User: What surface does this 80-residue minibinder cover on its target, DNA endonuclease V?

Target sequence: MKIIDDFLPPDQFGHIARTMTNAFFPWNMSKIVDDNDNNHQRNVQMVHMFYERLAPVDNSIELLYPVLQVIQPYALLKAKANLIIGSDKLVEHGMHIDVTDADDRPYLQTSILYMNTCNGYTLFEDGTKVHSVANRFVTFPNHTRHTGTTTTDAEYRMVINFNYV

Starting binder: SMKRSDIPADAKSEVFTLPRGITLELVEYKGVVYQVVNGYVVASVENPVLLDVKGKQLTLEEFLADLRERLKHFKDFLDD

Predicted starting complex, target first:
């Protein structure tokens, strides 16, 4: 696991974060993956897909070029944002792997760019927590089981997930 | 999951050895481009939109040429 704080220059990071919270930025409502569904009242999230299936979904991929220039993936598989509206309870969702058909392929990487600071975190199967800090970037093998949380001290928790070789 | 062996062996392809012993192969067959990693098809699409790291849209041939050049002077983001 590799963690980098202050990942992008502040002006580049700020542009991405402001664009993604602009009133016209498209979000789709979705359910968070939770095998037990014990948190159904707080398992709704907003999703924006930037890239999948060998193609950008739309021109919003342009926001991610500063990230792609740093990590220089040989093959980008998926780039997706998640946003969870803040609530009154900190909830840890169900453990998962981002690319499920890659369980036997430890060479795939998962990275998360945290878009805002809040009391939410990414929880890993070994009990490690990586807290949401604006402009923090974490990278780990794709087969590492993990989950996200809600937040109680901010209006939202927003992250961008990358799956690549 | 579809495997490389599910595509005819004589399909047009190019194989790359990436860092950490990863094999990436791009295969074109009947107008579909397949992205194959360690023998497994991870994506396929007709008329793909391939990008370099600066967001320039590439043809398949340009993508292969860019990858060949990057591999001559390899530096892995994970290496430090």
């Amino acid at each position: 696991m590799k963690i980098i704080d202050d990942f992008l220059p502040p002006d580049q990071f700020g542009h991405i974060a402001r664009t993604m919270t602009n009133a016209f930025f498209p979000w789709n409502m979705s359910k968070i993956v939770d095998d037990n569904d014990n948190n159904h009242q707080r398992n709704v999230q907003m999703v924006h897909m930037f890239y999948e299936r060998l193609a950008p979904v739309d021109n919003s991929i342009e926001l991610l070029y500063p990230v792609l220039q740093v990590i220089q993936p040989y093959a980008l598989l998926k780039a997706k944002a998640n946003l969870i509206i803040g609530s009154d309870k900190l909830v840890e969702h169900g453990m998962h792997i981002d690319v499920t058909d890659a369980d036997d392929r430890p060479y795939l990487q998962t990275s998360i760019l945290y878009m805002n600071t809040c009391n939410g975190y990414t929880l890993f199967e070994d009990g490690t927590k990586v807290h949401s800090v604006a402009n923090r970037f974490v990278t780990f093998p794709n087969h590492t089981r993990h989950t996200g949380t809600t937040t109680t001290d901010a209006e939202y928790r927003m992250v961008i997930n990358f799956n690549y070789v | 999951s579809m495997k490389r062996s599910d595509i005819p062996a004589d399909a047009k392809s190019e194989v790359f050895t990436l860092p950490r012993g990863i094999t990436l192969e791009l295969v074109e067959y009947k107008g579909v481009v397949y992205q194959v990693v360690n023998g497994y098809v991870v994506a396929s699409v007709e008329n793909p939109v391939l990008l370099d790291v600066k967001g320039k849209q590439l043809t398949l041939e340009e993508f292969l040429a860019d990858l060949r050049e990057r591999l001559k002077h390899f530096k892995d983001f994970l290496d430090d």

Model: It covers a largely nonpolar surface, including target L54, Y74, L77 and Y107 and a cluster around I4, V70, I71 and F137. All structures and outcomes here are computed, and none is measured in an experiment. Each mutant is made from and compared with the template, meaning the best design so far.

User: What do N38W, A43L and D80W do together? Binder N38 rests on target Y107, A43 meets target L54, and D80 has no steady partner.

Model: Predicted binding is weaker, so the edits are dropped. The mutant cannot be placed reliably on the target. All three side chains grow, which may cause crowding, but none can be singled out.

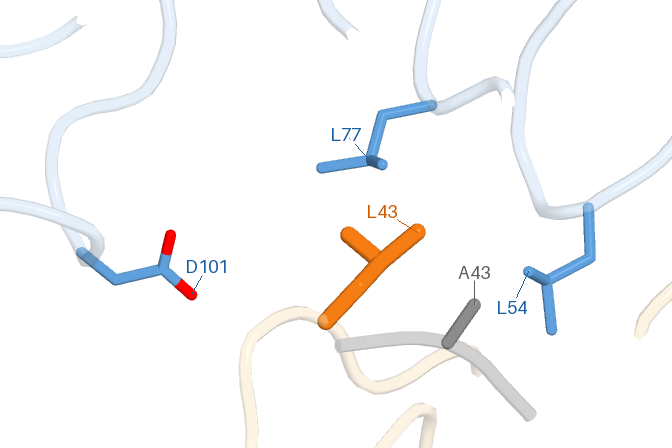
A43L is shown with target L54, L77 and D101, with the old side chain gray, the new one orange and target residues blue. Each close-up shows one of several predicted models, with close polar atoms joined by dashes; a bond that most other predictions lack is treated as absent in the text.

User: How about I22L, V49F and F77Y? Binder I22 touches target Y107 and V165. Binder V49 pairs its backbone with target L54, while binder F77 sits in the nonpolar cluster around target F137.

Model: This mutant underperforms in silico and is set aside, its position on the target uncertain. A tyrosine hydroxyl might suit that greasy cluster poorly, though either other edit could be responsible.

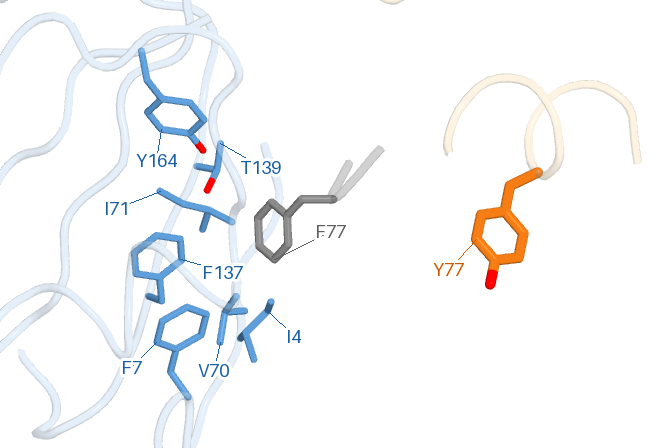
F77Y is overlaid on the earlier design's pose, among target I4, F7, V70, I71 and F137.

User: And L50F? This binder strand leucine only grazes target L54.

Model: Predicted binding is stronger, and F50 enters the template. The ring makes only light contact with target Y51 and L54, but its neighbours gain: binder P48 meets target L54, the binder V49 backbone hydrogen-bonds to target Y51, and binder L51 leans on that same tyrosine. The larger side chain may help seat the whole segment.

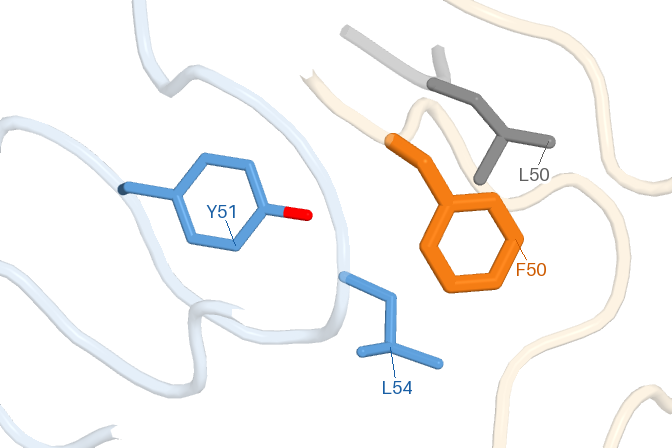
L50F appears beside target Y51 and L54.

User: What about Q35E, where a binder strand glutamine brushes target L54, A75 and L77?

Model: It underperforms the template in silico, so Q35 stays. The glutamate does lie against target L54, but probably pays for bringing a charge out of water onto a nonpolar patch.

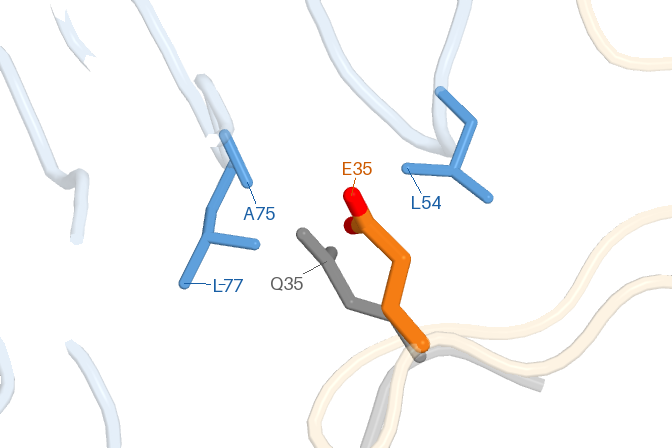
Q35E is drawn with target L54, A75 and L77.

User: What happens with F50A, replacing the ring that skims target Y51 and L54?

Model: Predicted binding is far weaker, and F50 is retained. No dependable arrangement of the complex emerges. Despite its light contacts, the ring may support the local structure in a way a methyl group cannot.

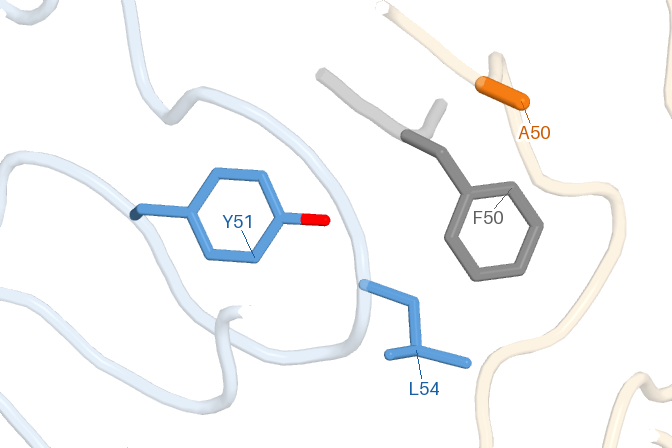
F50A is laid onto the earlier design's pose near target Y51 and L54.

User: How does G55L fare? The binder glycine sits in a strand, its backbone hydrogen-bonded to target Y65.

Model: It underperforms by a wide margin in silico, so glycine remains. The mutant's contacts are uncertain. Such a close backbone approach may leave no room for leucine, or may need a conformation that glycine adopts more easily.

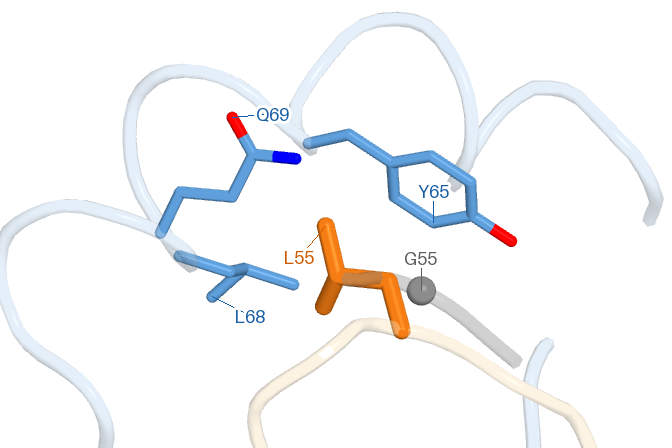
G55L is shown with target Y65, L68 and Q69.

User: And V42L, on a binder strand facing target L77, R105 and L108?

Model: Predicted binding is about the same, and the template keeps V42. Leucine still reaches target L77 and L108, though not R105. Either aliphatic side chain seems adequate for this patch.

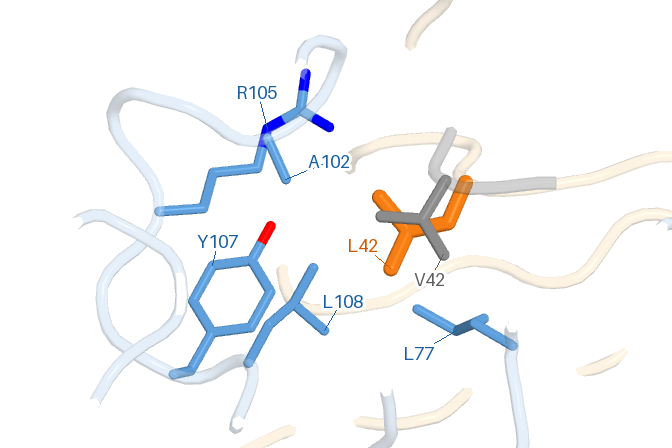
V42L appears among target L77, A102, R105, Y107 and L108.

User: What does S1M do? The binder's terminal serine hydrogen-bonds to the backbone of target D101.

Model: It weakens predicted binding, so S1 stays. Methionine rests against target D101 without that bond. Trading a polar interaction for a greasy contact beside an acidic residue is probably a poor exchange.

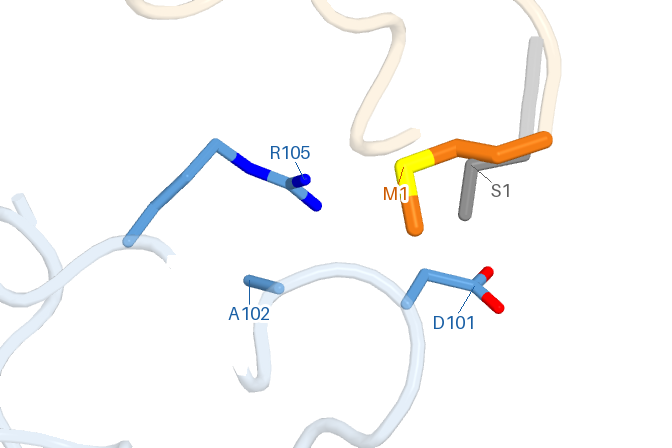
S1M is drawn with target D101, A102 and R105.

User: What about Q57L? This binder strand glutamine just reaches target P56.

Model: The mutant roughly matches the template in silico and is not carried forward. Leucine's contact with target P56 is equally faint, and elsewhere binder F74 loses touch with target Y74. Position 57 may be too peripheral for this swap to matter.

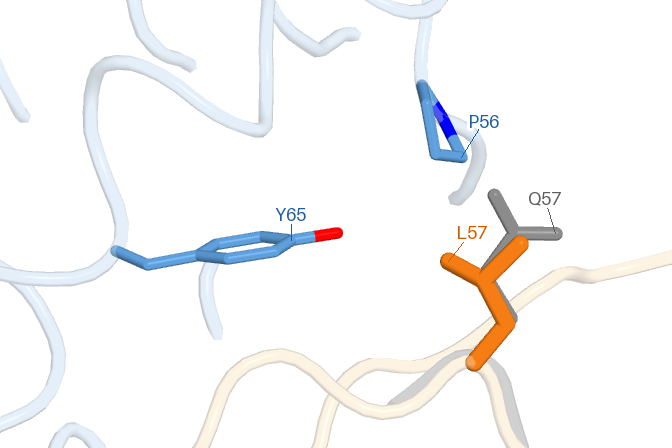
Q57L is shown near target P56 and Y65.

User: Take R20T, V49N and F74L together, all in binder loops. R20 grazes target Q109, and F74 lies on target Y74. V49 makes backbone hydrogen bonds with target Y51 and L54 and covers target A55 and P56.

Model: Predicted binding is weaker, leaving the template unchanged. The model offers no trustworthy placement. Asparagine could keep the backbone bonds yet suit the nonpolar neighbours less well, but its effect cannot be separated from the other edits.

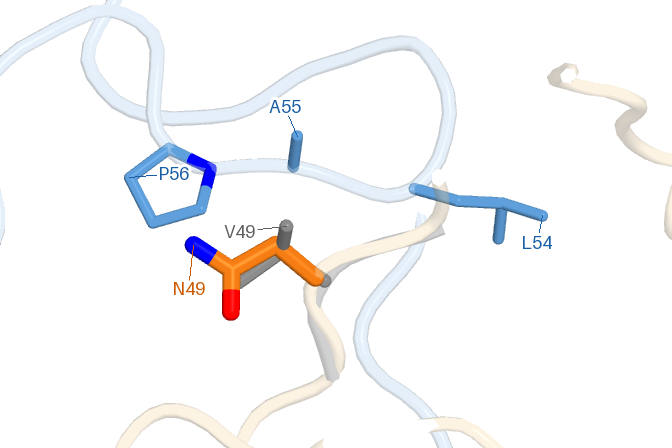
V49N appears with target L54, A55 and P56.

User: And V37A? This binder strand valine nestles against target Y107 and L108.

Model: In silico it underperforms severely, so V37 is kept. How the mutant would sit is unclear. Alanine probably gives up nonpolar packing, and it also favors strand structure less than valine does.

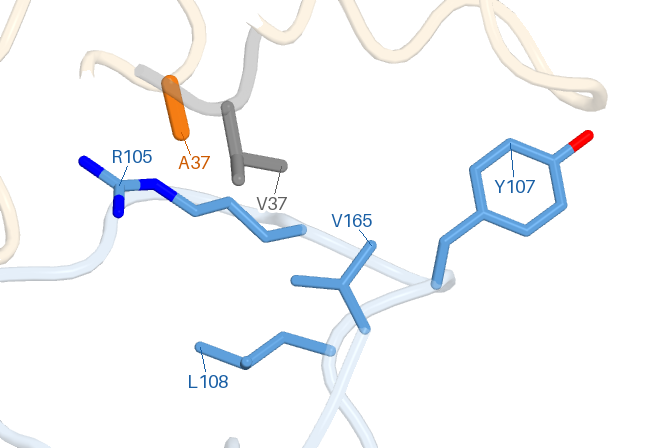
V37A is drawn among target R105, Y107, L108 and V165.

User: How does F50V compare with the template's ring, which lightly touches target Y51 and L54?

Model: Predicted binding is much weaker, with no well-defined complex, and F50 stays. Phenylalanine outperforms leucine in silico, while alanine and valine fall far behind it. That suggests this position needs bulk or a flat ring as well as nonpolar character.

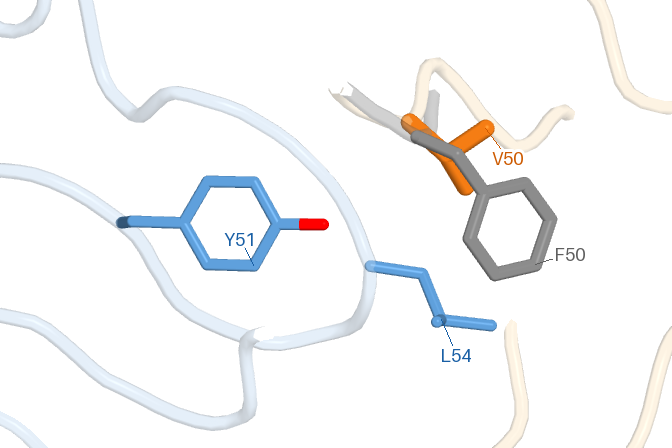
F50V is shown beside target Y51 and L54.

User: What about R70D? From the binder helix, the arginine hydrogen-bonds to the backbone of target Q72 and P73.

Model: The mutant greatly underperforms in silico and is dropped. Its contacts cannot be assigned with confidence. Aspartate is short, negative and unable to donate hydrogen bonds to backbone carbonyls, so it likely forfeits this attachment.

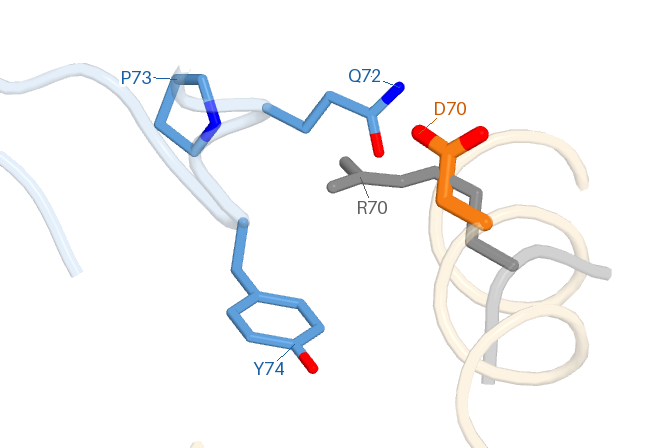
R70D is superimposed on the earlier design's pose, with target Q72, P73 and Y74.

User: And V45R, where a binder strand valine touches target L54?

Model: Predicted binding is far stronger, so R45 joins F50 in the template. Arginine keeps the contact with target L54, adds A55 and hydrogen-bonds to the backbone of target R53. Elsewhere, binder L18 gains contact with target V165. Arginine's long stem probably preserves the packing while its tip reaches a polar partner.

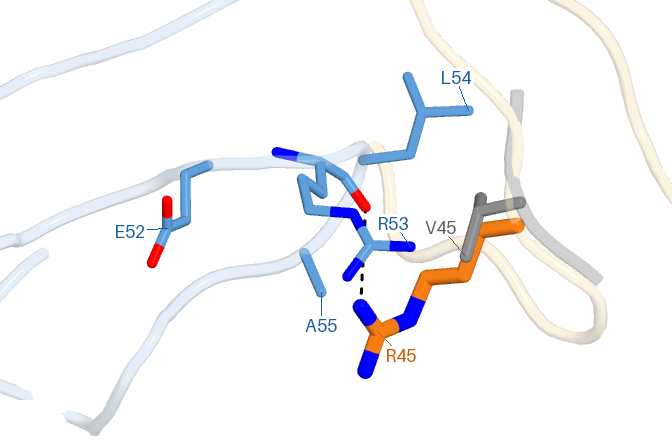
V45R appears with target E52, R53, L54 and A55.

User: What do L51I, F63K and F74P do together? Binder strand residue L51 touches target Y51 and I61, helix residue F63 meets target A75, and loop residue F74 lies on target Y74.

Model: This mutant outperforms the template in silico, and all three edits are kept. Binder I51 retains target Y51 and swaps I61 for L68. Binder K63 hydrogen-bonds to the backbone of target Y74, a residue that binder P74 only brushes. The new bond, the altered packing or a stiffer loop could each help, but no mutant separates them.

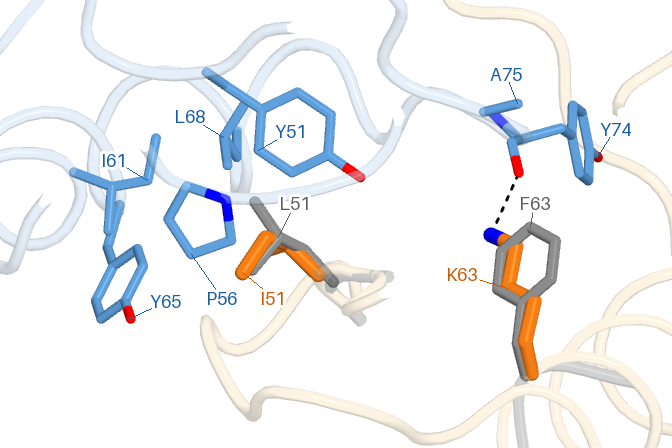
L51I and F63K are drawn with target Y51, I61, L68, Y74 and A75.

User: Which design is best overall?

Model: The one carrying V45R, L50F, L51I, F63K and F74P. Its predicted binding is far stronger than the starting binder's, and its interface is modelled with confidence.

Its sequence: SMKRSDIPADAKSEVFTLPRGITLELVEYKGVVYQVVNGYVVASRENPVFIDVKGKQLTLEEKLADLRERLKHPKDFLDD

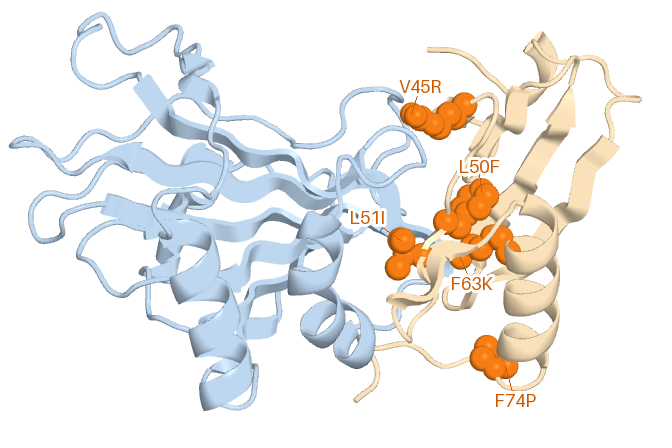
The whole final complex shows the target in pale blue and the binder in pale orange, with side chains that differ from the start as orange spheres.

User: What does this target want from a binder?

Model: The predictions favor nonpolar packing combined with hydrogen bonds to the target's backbone. Along target Y51 to P56, they favor a bulky ring at binder position 50 and arginine at 45, alongside the backbone pairing of binder V49. Around target Q72 to Y74, they favor a long hydrogen-bond donor at binder 70. Binder K63 fits that pattern, although its own contribution is unknown.

Near target L108, valine is preferred to alanine at binder 37, while binder 42 accepts valine or leucine. Glycine at binder 55 and serine at 1 are worth keeping. Binder F77 occupies the cluster around target F137, but is never edited alone.

The predictions argue against shrinking binder 37 or 50, placing acids at 35 or 70, and putting large greasy side chains at 1 or 55.